User: The target is the 25S rRNA (uridine-N(3))-methyltransferase BMT5-like domain-containing protein from the Heliantheae alliance, possibly just one domain of it.

Target sequence: MYSHQPGSPQQQPEEEPEEGGKDVIPELYNTSQKILIACLEDFTVACEIASKLGDATNIVVMSPYSCGEMKRLYENARSQMLDLSKLGATIVFDADFHKFHEDSRINHTRYDRIILV

Starting minibinder: MENFPYVLIEKSPEDIDSSEILKRALKLQEIFAKRQKAKGKPKGFVPVILDDGSIYFLFAKEEDLEDFKEIVKEQ

Modelled complex:
């Protein structure tokens, strides 16, 4: 019997430019994965990810700023924090992204994905 | 995913430490973000580190992917 599953066009035309010219983008996030999101600025992208999944209980979001600093620096930060919390995300403030492996608020979980935004 | 259709994938050596992979991603992000800011542009990309150590650099615009490729060549 012949192979009946030639490459499916469900995946958008992304290429893997340095590994042979094919771009295969597996599903990068799902609700069963533990995800660490490092936010250098506001929480816009973290909110987009959490909203798309509909359940952020496996998501930890870290910021280098304090909660107060985030609210002062970014107009939408308060509403973004509320949205993330409603979806179950954990938000860690005052995080050093170069030393997150040493931060006990973060290093207790093994993450399947680390997203830098 | 559909919001970031342009992708550059960097595979890691089999033995590399996950902290070195993150350090590289943070370094590249810092360099690119600085150059984007100098142009008056947003950062324009999202690095994603997978559990196999590969880094997917996701871009909303092809222009930003092409600019990022130049930075990688310089490293």
């Amino acid at each position: 019997m012949y192979s009946h599953q030639p490459g499916s066009p469900q995946q958008q035309p992304e290429e893997e430019p340095e590994e042979g010219g094919k771009d295969v983008i597996p599903e990068l996030y799902n609700t069963s994965q533990k995800i660490l999101i490092a936010c250098l600025e506001d929480f816009t992208v973290a909110c987009e990810i959490a909203s798309k999944l509909g359940d952020a209980t496996n998501i930890v979001v870290m910021s280098p700023y304090s909660c107060g600093e985030m609210k002062r620096l970014y107009e939408n930060a308060r509403s973004q924090m509320l949205d993330l919390s409603k979806l179950g995300a954990t938000i860690v403030f005052d995080a050093d992204f170069h030393k997150f492996h040493e931060d006990s608020r973060i290093n207790h979980t093994r993450y399947d994905r680390i997203i830098l935004v | 995913m559909e919001n970031f259709p342009y992708v550059l994938i960097e595979k890691s050596p089999e033995d590399i430490d996950s902290s070195e992979i993150l350090k590289r991603a943070l370094k590249l992000q810092e360099i690119f973000a600085k150059r984007q800011k100098a142009k008056g542009k947003p950062k324009g990309f999202v690095p994603v580190i997978l559990d196999d150590g590969s880094i997917y650099f996701l871009f909303a615009k092809e222009e930003d992917l092409e600019d990022f490729k130049e930075i990688v060549k310089e490293q």

Reply: All structures and binding effects here are computed, and only experiments could confirm them.

User: Claim: the I49Q variant binds better than the starting sequence. Agree or disagree?

Reply: Disagree; it is predicted to bind far worse. Binder Ile49, in the second strand, forms a backbone hydrogen bond with target Ile114 and rests against it. With glutamine, no reliable complex emerges, perhaps because a polar amide suits this hydrophobic neighbor poorly.

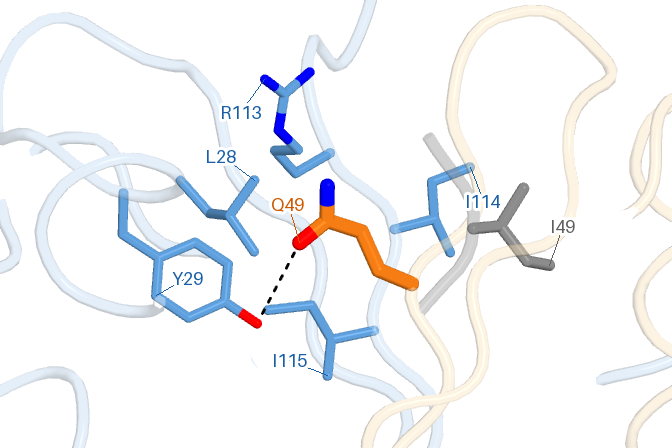
I49Q near target Arg113, Ile114 and Ile115, with the old side chain gray, the new one orange and target residues blue. Only one of the repeated predictions is pictured each time, with dashes for its possible hydrogen bonds; a bond that most other predictions lack is treated as absent in the text.

User: With L22A, would you expect a stronger or weaker binder?

Reply: Much weaker, by prediction. From the binder's first helix, Leu22 reaches target Phe100 and Leu116. Alanine is probably too short to fill that nonpolar space, and the variant has no dependable binding position.

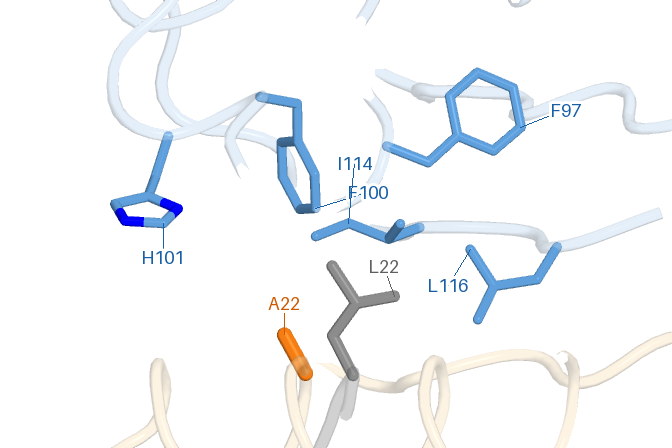
L22A with target Phe100, Ile114 and Leu116.

User: Statement: Y56S would impair recognition of the target. True?

Reply: True, predicted recognition suffers badly. Tyr56, in the binder's third strand, covers target Pro26 and Leu28, whereas the serine variant cannot be placed with confidence. This starting interface may depend on the ring's broad surface.

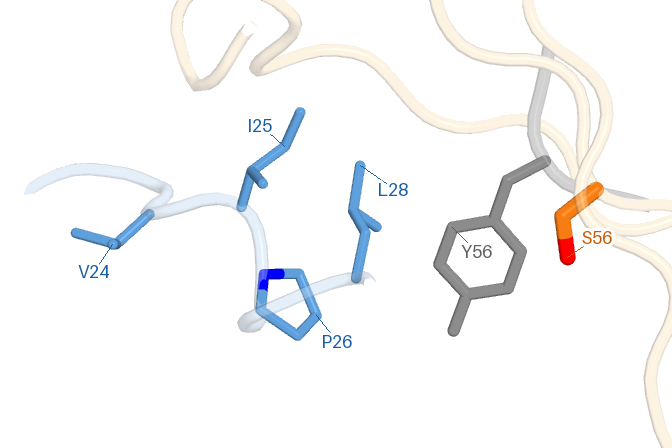
Y56S with target Ile25, Pro26 and Leu28.

User: Can you check whether L58M gives the target a stronger partner?

Reply: No, the model gives it a weaker one. Leucine and methionine at this third-strand position both contact target Leu28, although the binder sits differently. Methionine's flexibility might be a cost, but the contacts don't explain the loss.

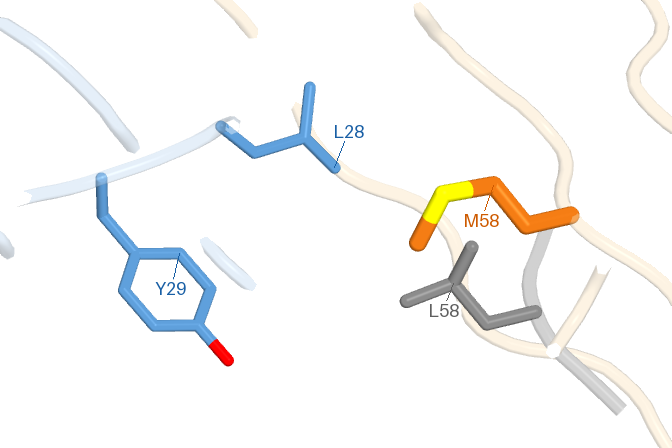
L58M beside target Leu28 and Tyr29.

User: Claim: S19L improves binding. Do you agree?

Reply: I disagree; predicted binding is worse. Ser19, in the binder's first helix, only grazes target His101. Leucine makes fuller contact, but the binder moves and its Leu26 loses target His98. The added bulk may gain one contact at a neighbor's expense.

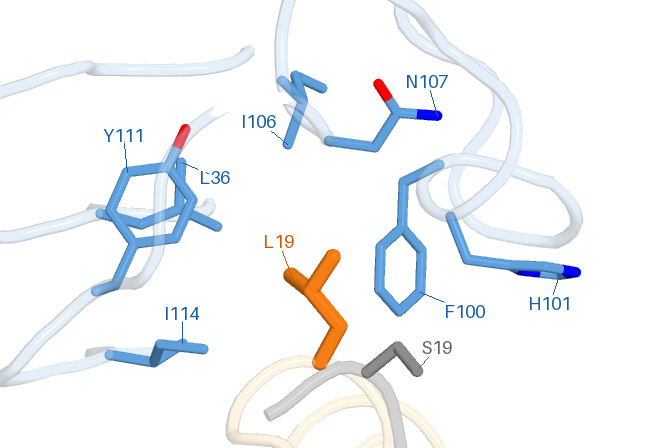
S19L near target Phe100 and His101, with the old binder overlaid on the new pose.

User: Would V7H make the binder stronger or weaker?

Reply: Far weaker, according to the prediction. Val7, in the binder's first strand, lies against target Ile25. Histidine is larger and more polar, plausibly a poor match for that aliphatic residue, and no convincing complex results.

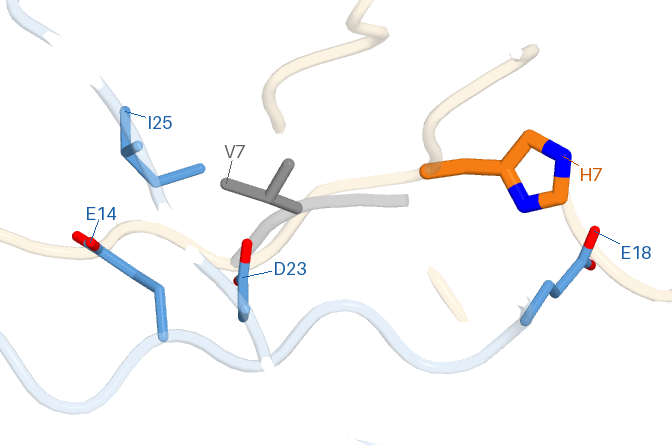
V7H near target Asp23 and Ile25, with the variant overlaid on the earlier design's pose.

User: Statement: I49V harms target recognition. Is that true?

Reply: Not true; predicted recognition stays steady. Binder Val49 keeps the backbone hydrogen bond to target Ile114, though the pose shifts and the shorter side chain no longer rests on that residue. Together with the glutamine result, this suggests that a nonpolar, strand-favoring residue matters more here than its exact reach. The starting design remains the parent sequence.

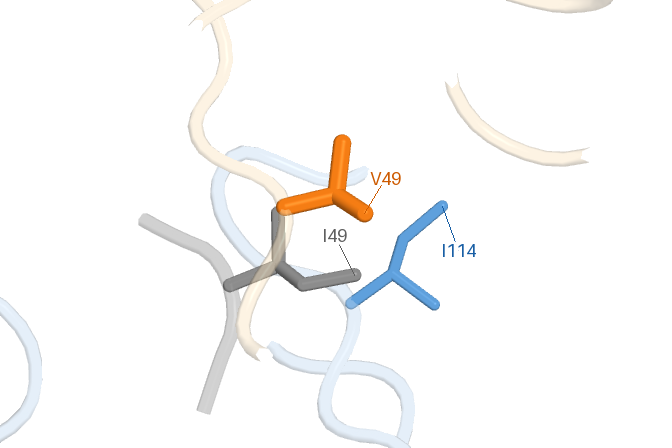
I49V beside target Ile114.

User: Could you check whether K43E makes a stronger partner than the parent sequence?

Reply: No, it is predicted to make a far weaker one. Binder Lys43 sits in a loop and just brushes target Leu116 and Val117, yet glutamate leaves the binding arrangement uncertain. Repulsion from nearby target Glu41, or from the carboxylate that ends the modelled chain at Val117, could be responsible.

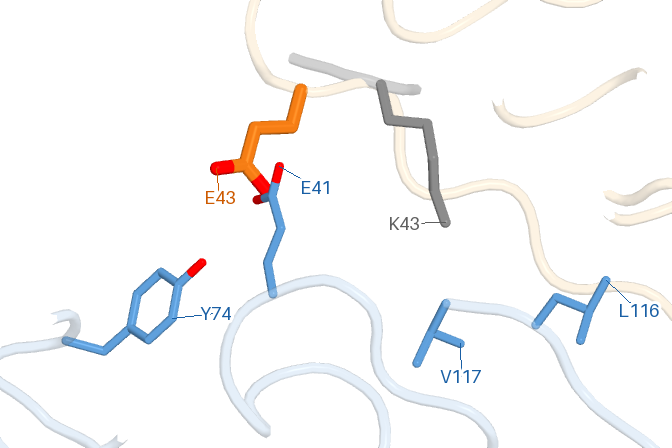
K43E near target Glu41, Leu116 and Val117, with the variant overlaid on the earlier design's pose.

User: Claim: the D51W variant is the better binder. Agree or disagree?

Reply: Disagree; computed binding is much worse. Binder Asp51, in the loop after the second strand, forms a salt bridge with target Arg113. It also touches target Asp112 and makes a backbone hydrogen bond with it, despite their like charges. The tryptophan variant finds no reliable placement, probably because it trades the salt bridge for a bulky, uncharged ring.

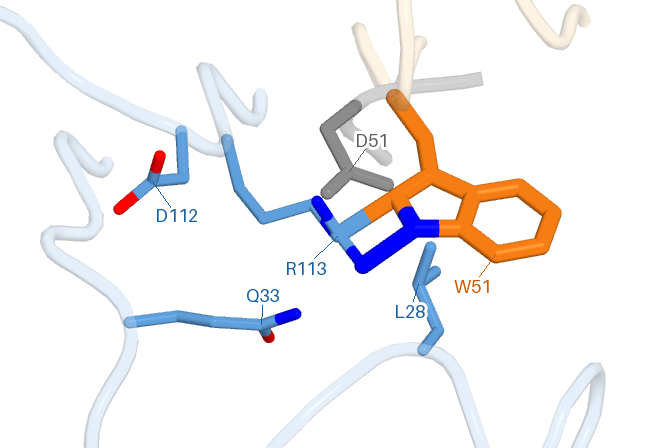
D51W with target Asp112 and Arg113.

User: If P5Y were made, would you call the result stronger or weaker?

Reply: Much weaker in the model. Binder Pro5 lies in a loop and has no steady contact with the target, yet tyrosine leaves the complex poorly defined. The contacts offer no explanation, though proline's rigidity may help shape the approach to the first strand.

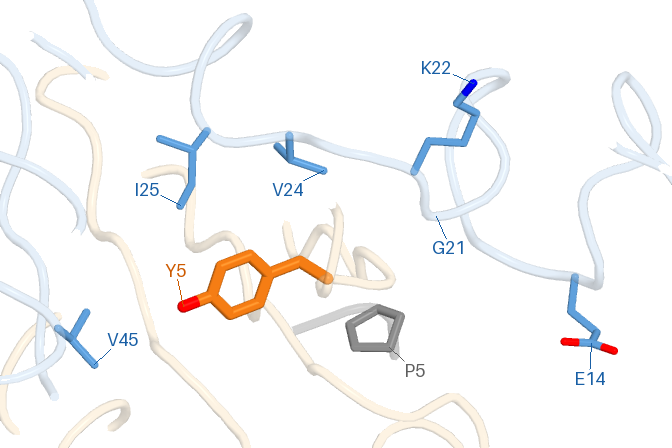
P5Y near target Lys22, Val24 and Ile25.

User: Statement: L26E would impair recognition. True?

Reply: True, the predicted impairment is large. Leu26, in the binder's first helix, nestles against target Phe97, His98 and Leu116. Glutamate yields no trustworthy pose, likely because burying a charge in this mostly nonpolar patch is costly.

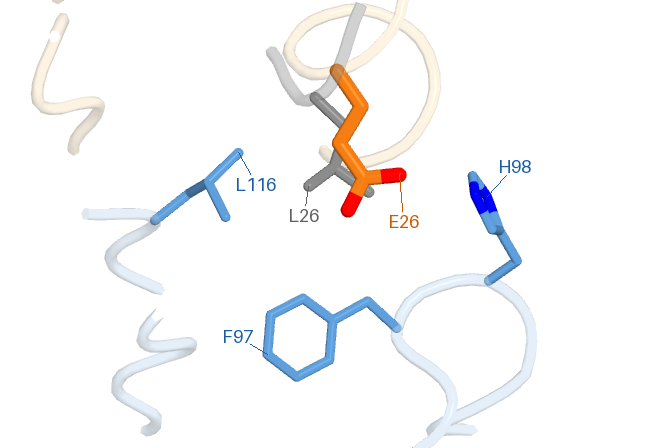
L26E with target Phe97, His98 and Leu116.

User: Can you check whether P47A gives the target a stronger partner?

Reply: Yes, a far stronger one is predicted, and this variant becomes the parent sequence. Pro47, in the binder's second strand, leans on target Leu116 and makes a backbone hydrogen bond with it. Alanine keeps the bond but gives up the side-chain contact. As the binder resettles, its Ser19 meets target Phe100 and His101 and its Lys43 forms a salt bridge with target Glu41, while its Leu58 leaves target Leu28. Proline restricts the backbone and lacks an amide hydrogen, so removing it may let the strand pair more comfortably with the target's.

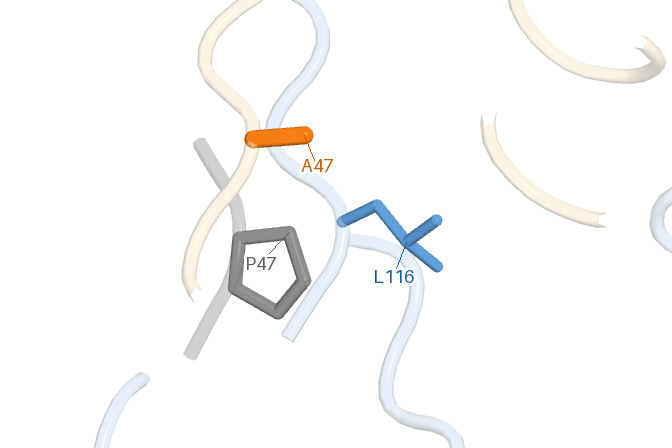
P47A beside target Leu116.

User: Claim: adding Y56N improves on this parent sequence. Agree or disagree?

Reply: Disagree; predicted binding is about equal, so the parent sequence stays. Binder Tyr56 now rests on target Leu28 alone, and asparagine only skims it. The pose shifts and binder Leu58 regains Leu28, which may compensate. Serine was tried before P47A, so the different outcomes could reflect the changed parent as much as the side chain.

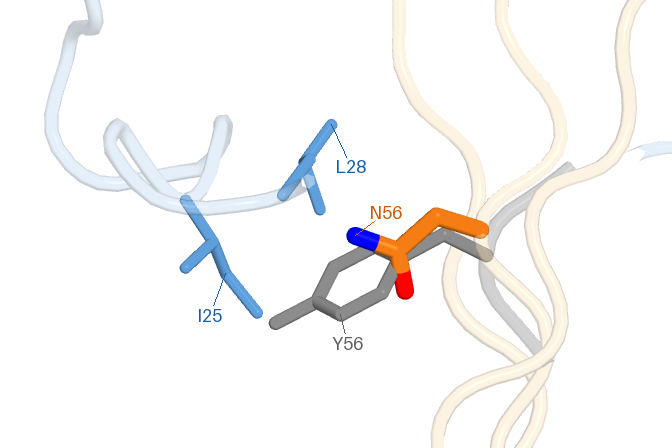
Y56N with target Ile25 and Leu28.

User: Would A47Q give a stronger or weaker binder?

Reply: Weaker, by prediction. Binder Gln47 keeps the backbone hydrogen bond to target Leu116 and adds side-chain contact with it, while binder Glu2 gains a salt bridge with target Lys52. However, the binder moves, separating its Ser19 from target Phe100 and its Lys23 from target His98. Proline and glutamine both press on Leu116 and both trail alanine, suggesting that a small residue here lets the helix seat better.

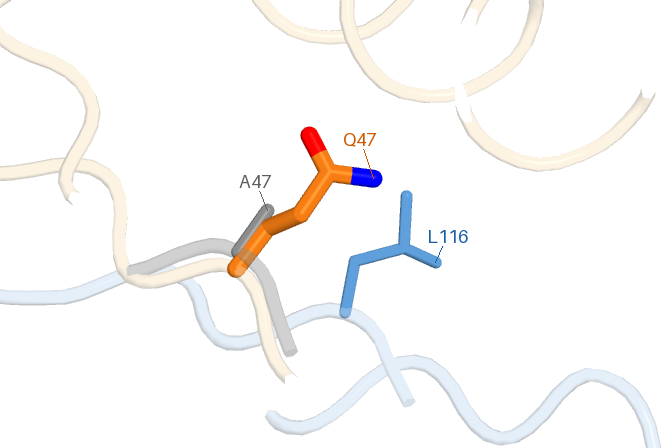
A47Q beside target Leu116.

User: Statement: L22I would impair target recognition. True?

Reply: True, computed recognition drops sharply. In the parent sequence, binder Leu22 touches target Phe100, Ile114 and Leu116. Isoleucine keeps the first two but misses Leu116, which binder Ile49 picks up in the shifted pose. Binder Ser19 also loses target Phe100, and binder Lys23 loses target His98. Isoleucine branches closer to the backbone, so shape appears to matter here as well as hydrophobicity.

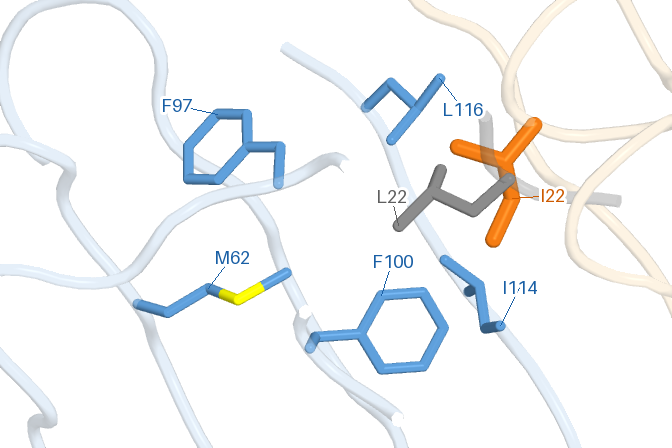
L22I with target Phe100, Ile114 and Leu116.

User: Could you check whether L22K makes a stronger partner than the parent sequence?

Reply: No, the prediction is a weaker one. Binder Lys22 reaches target Phe100 and Ile114 but not Leu116. In the altered pose, binder Glu30 hydrogen-bonds to target His98, Lys43 bonds to the backbone of target Val117, and Ala47 touches target Leu116. Against that, binder Ser19 loses target Phe100 and His101, and Lys23 loses target His98. Lysine's flexible carbon chain may partly mimic leucine, and the new bonds could explain why it suffers less than isoleucine.

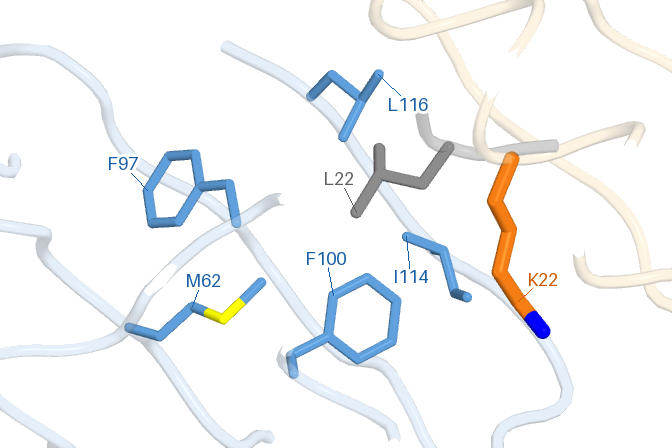
L22K with target Phe100, Ile114 and Leu116.

User: Claim: the F4K variant binds better than the parent sequence. Do you agree?

Reply: I agree, it is predicted to bind better, and it becomes the new parent sequence. Phe4, in the binder's opening loop, lies against target Tyr2, whereas lysine has no lasting target contact and the pose shifts. The contacts don't account for the gain. Lysine may suit an exposed position, or its charge may complement the target's glutamate-rich stretch nearby.

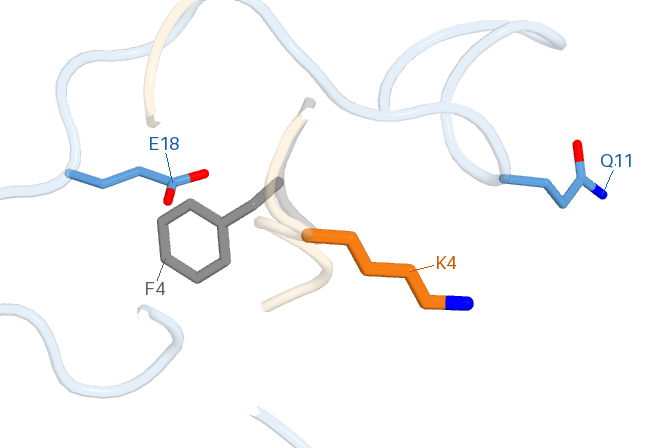
F4K near target Gln11 and Glu18, with the old binder overlaid on the new pose.

User: If Q29K were made, would the binder be stronger or weaker?

Reply: Neither; predicted binding is comparable, and the substitution is not kept. Gln29, in the binder's first helix, touches target Leu40. Lysine retains that contact and extends to target Leu116 and Val117. The extra contact may be offset by placing a charge among nonpolar side chains.

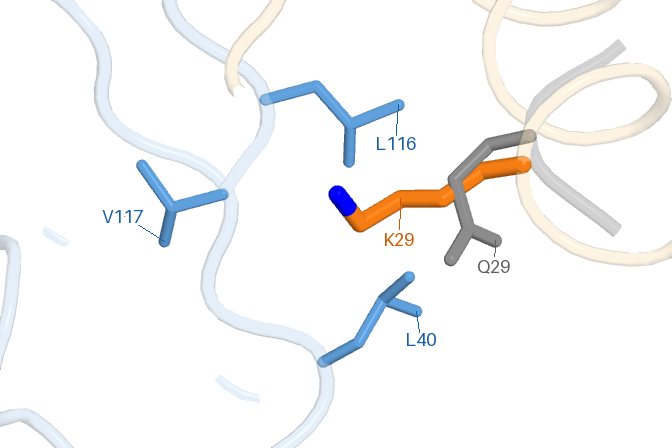
Q29K with target Leu40, Leu116 and Val117.

User: Which design is best overall, and what does this target want from a binder?

Reply: The best carries P47A and F4K. It has a confidently modelled interface and is predicted to bind far better than the start.

Final sequence: MENKPYVLIEKSPEDIDSSEILKRALKLQEIFAKRQKAKGKPKGFVAVILDDGSIYFLFAKEEDLEDFKEIVKEQ

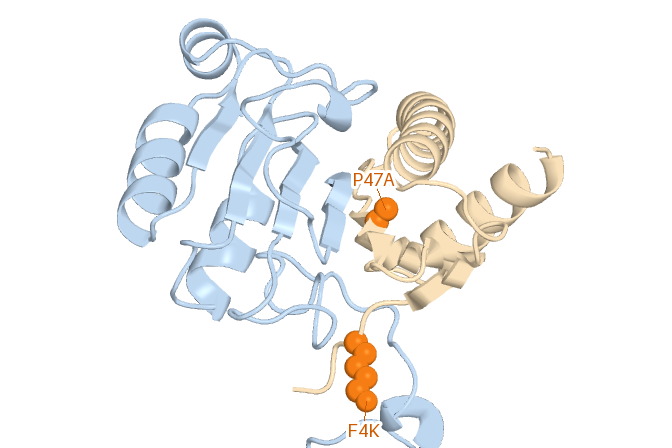
The whole final complex, with the target pale blue, the binder pale orange and the side chains that differ from the start as orange spheres.

The predictions favor a binder strand running along the end of the target chain, with backbone hydrogen bonds from binder positions 47, 49 and 51 to target Leu116, Ile114 and Asp112. Position 47 does best with small alanine, 49 accepts isoleucine or valine, and aspartate at 51 pairs with target Arg113.

In the binder's helix, they favor leucines at 22 and 26, which together cover target Phe97, His98, Phe100, Ile114 and Leu116. Small Ser19 lies against target Phe100 and His101, and position 29 tolerates glutamine or lysine. Elsewhere in the binder, the preferred residues are Lys43 opposite target Glu41, Leu58 against target Leu28, and Lys4, Pro5 and Val7 near the start of the chain. Position 56 tolerates asparagine once Ala47 is present.

The predictions argue against polar or charged residues at the nonpolar positions 7, 22, 26 and 49, a shorter or differently branched side chain at 22, negative charge at 43, and added bulk at 19, 47 or 51. They also give little reason to chase an extra contact that unseats the helix.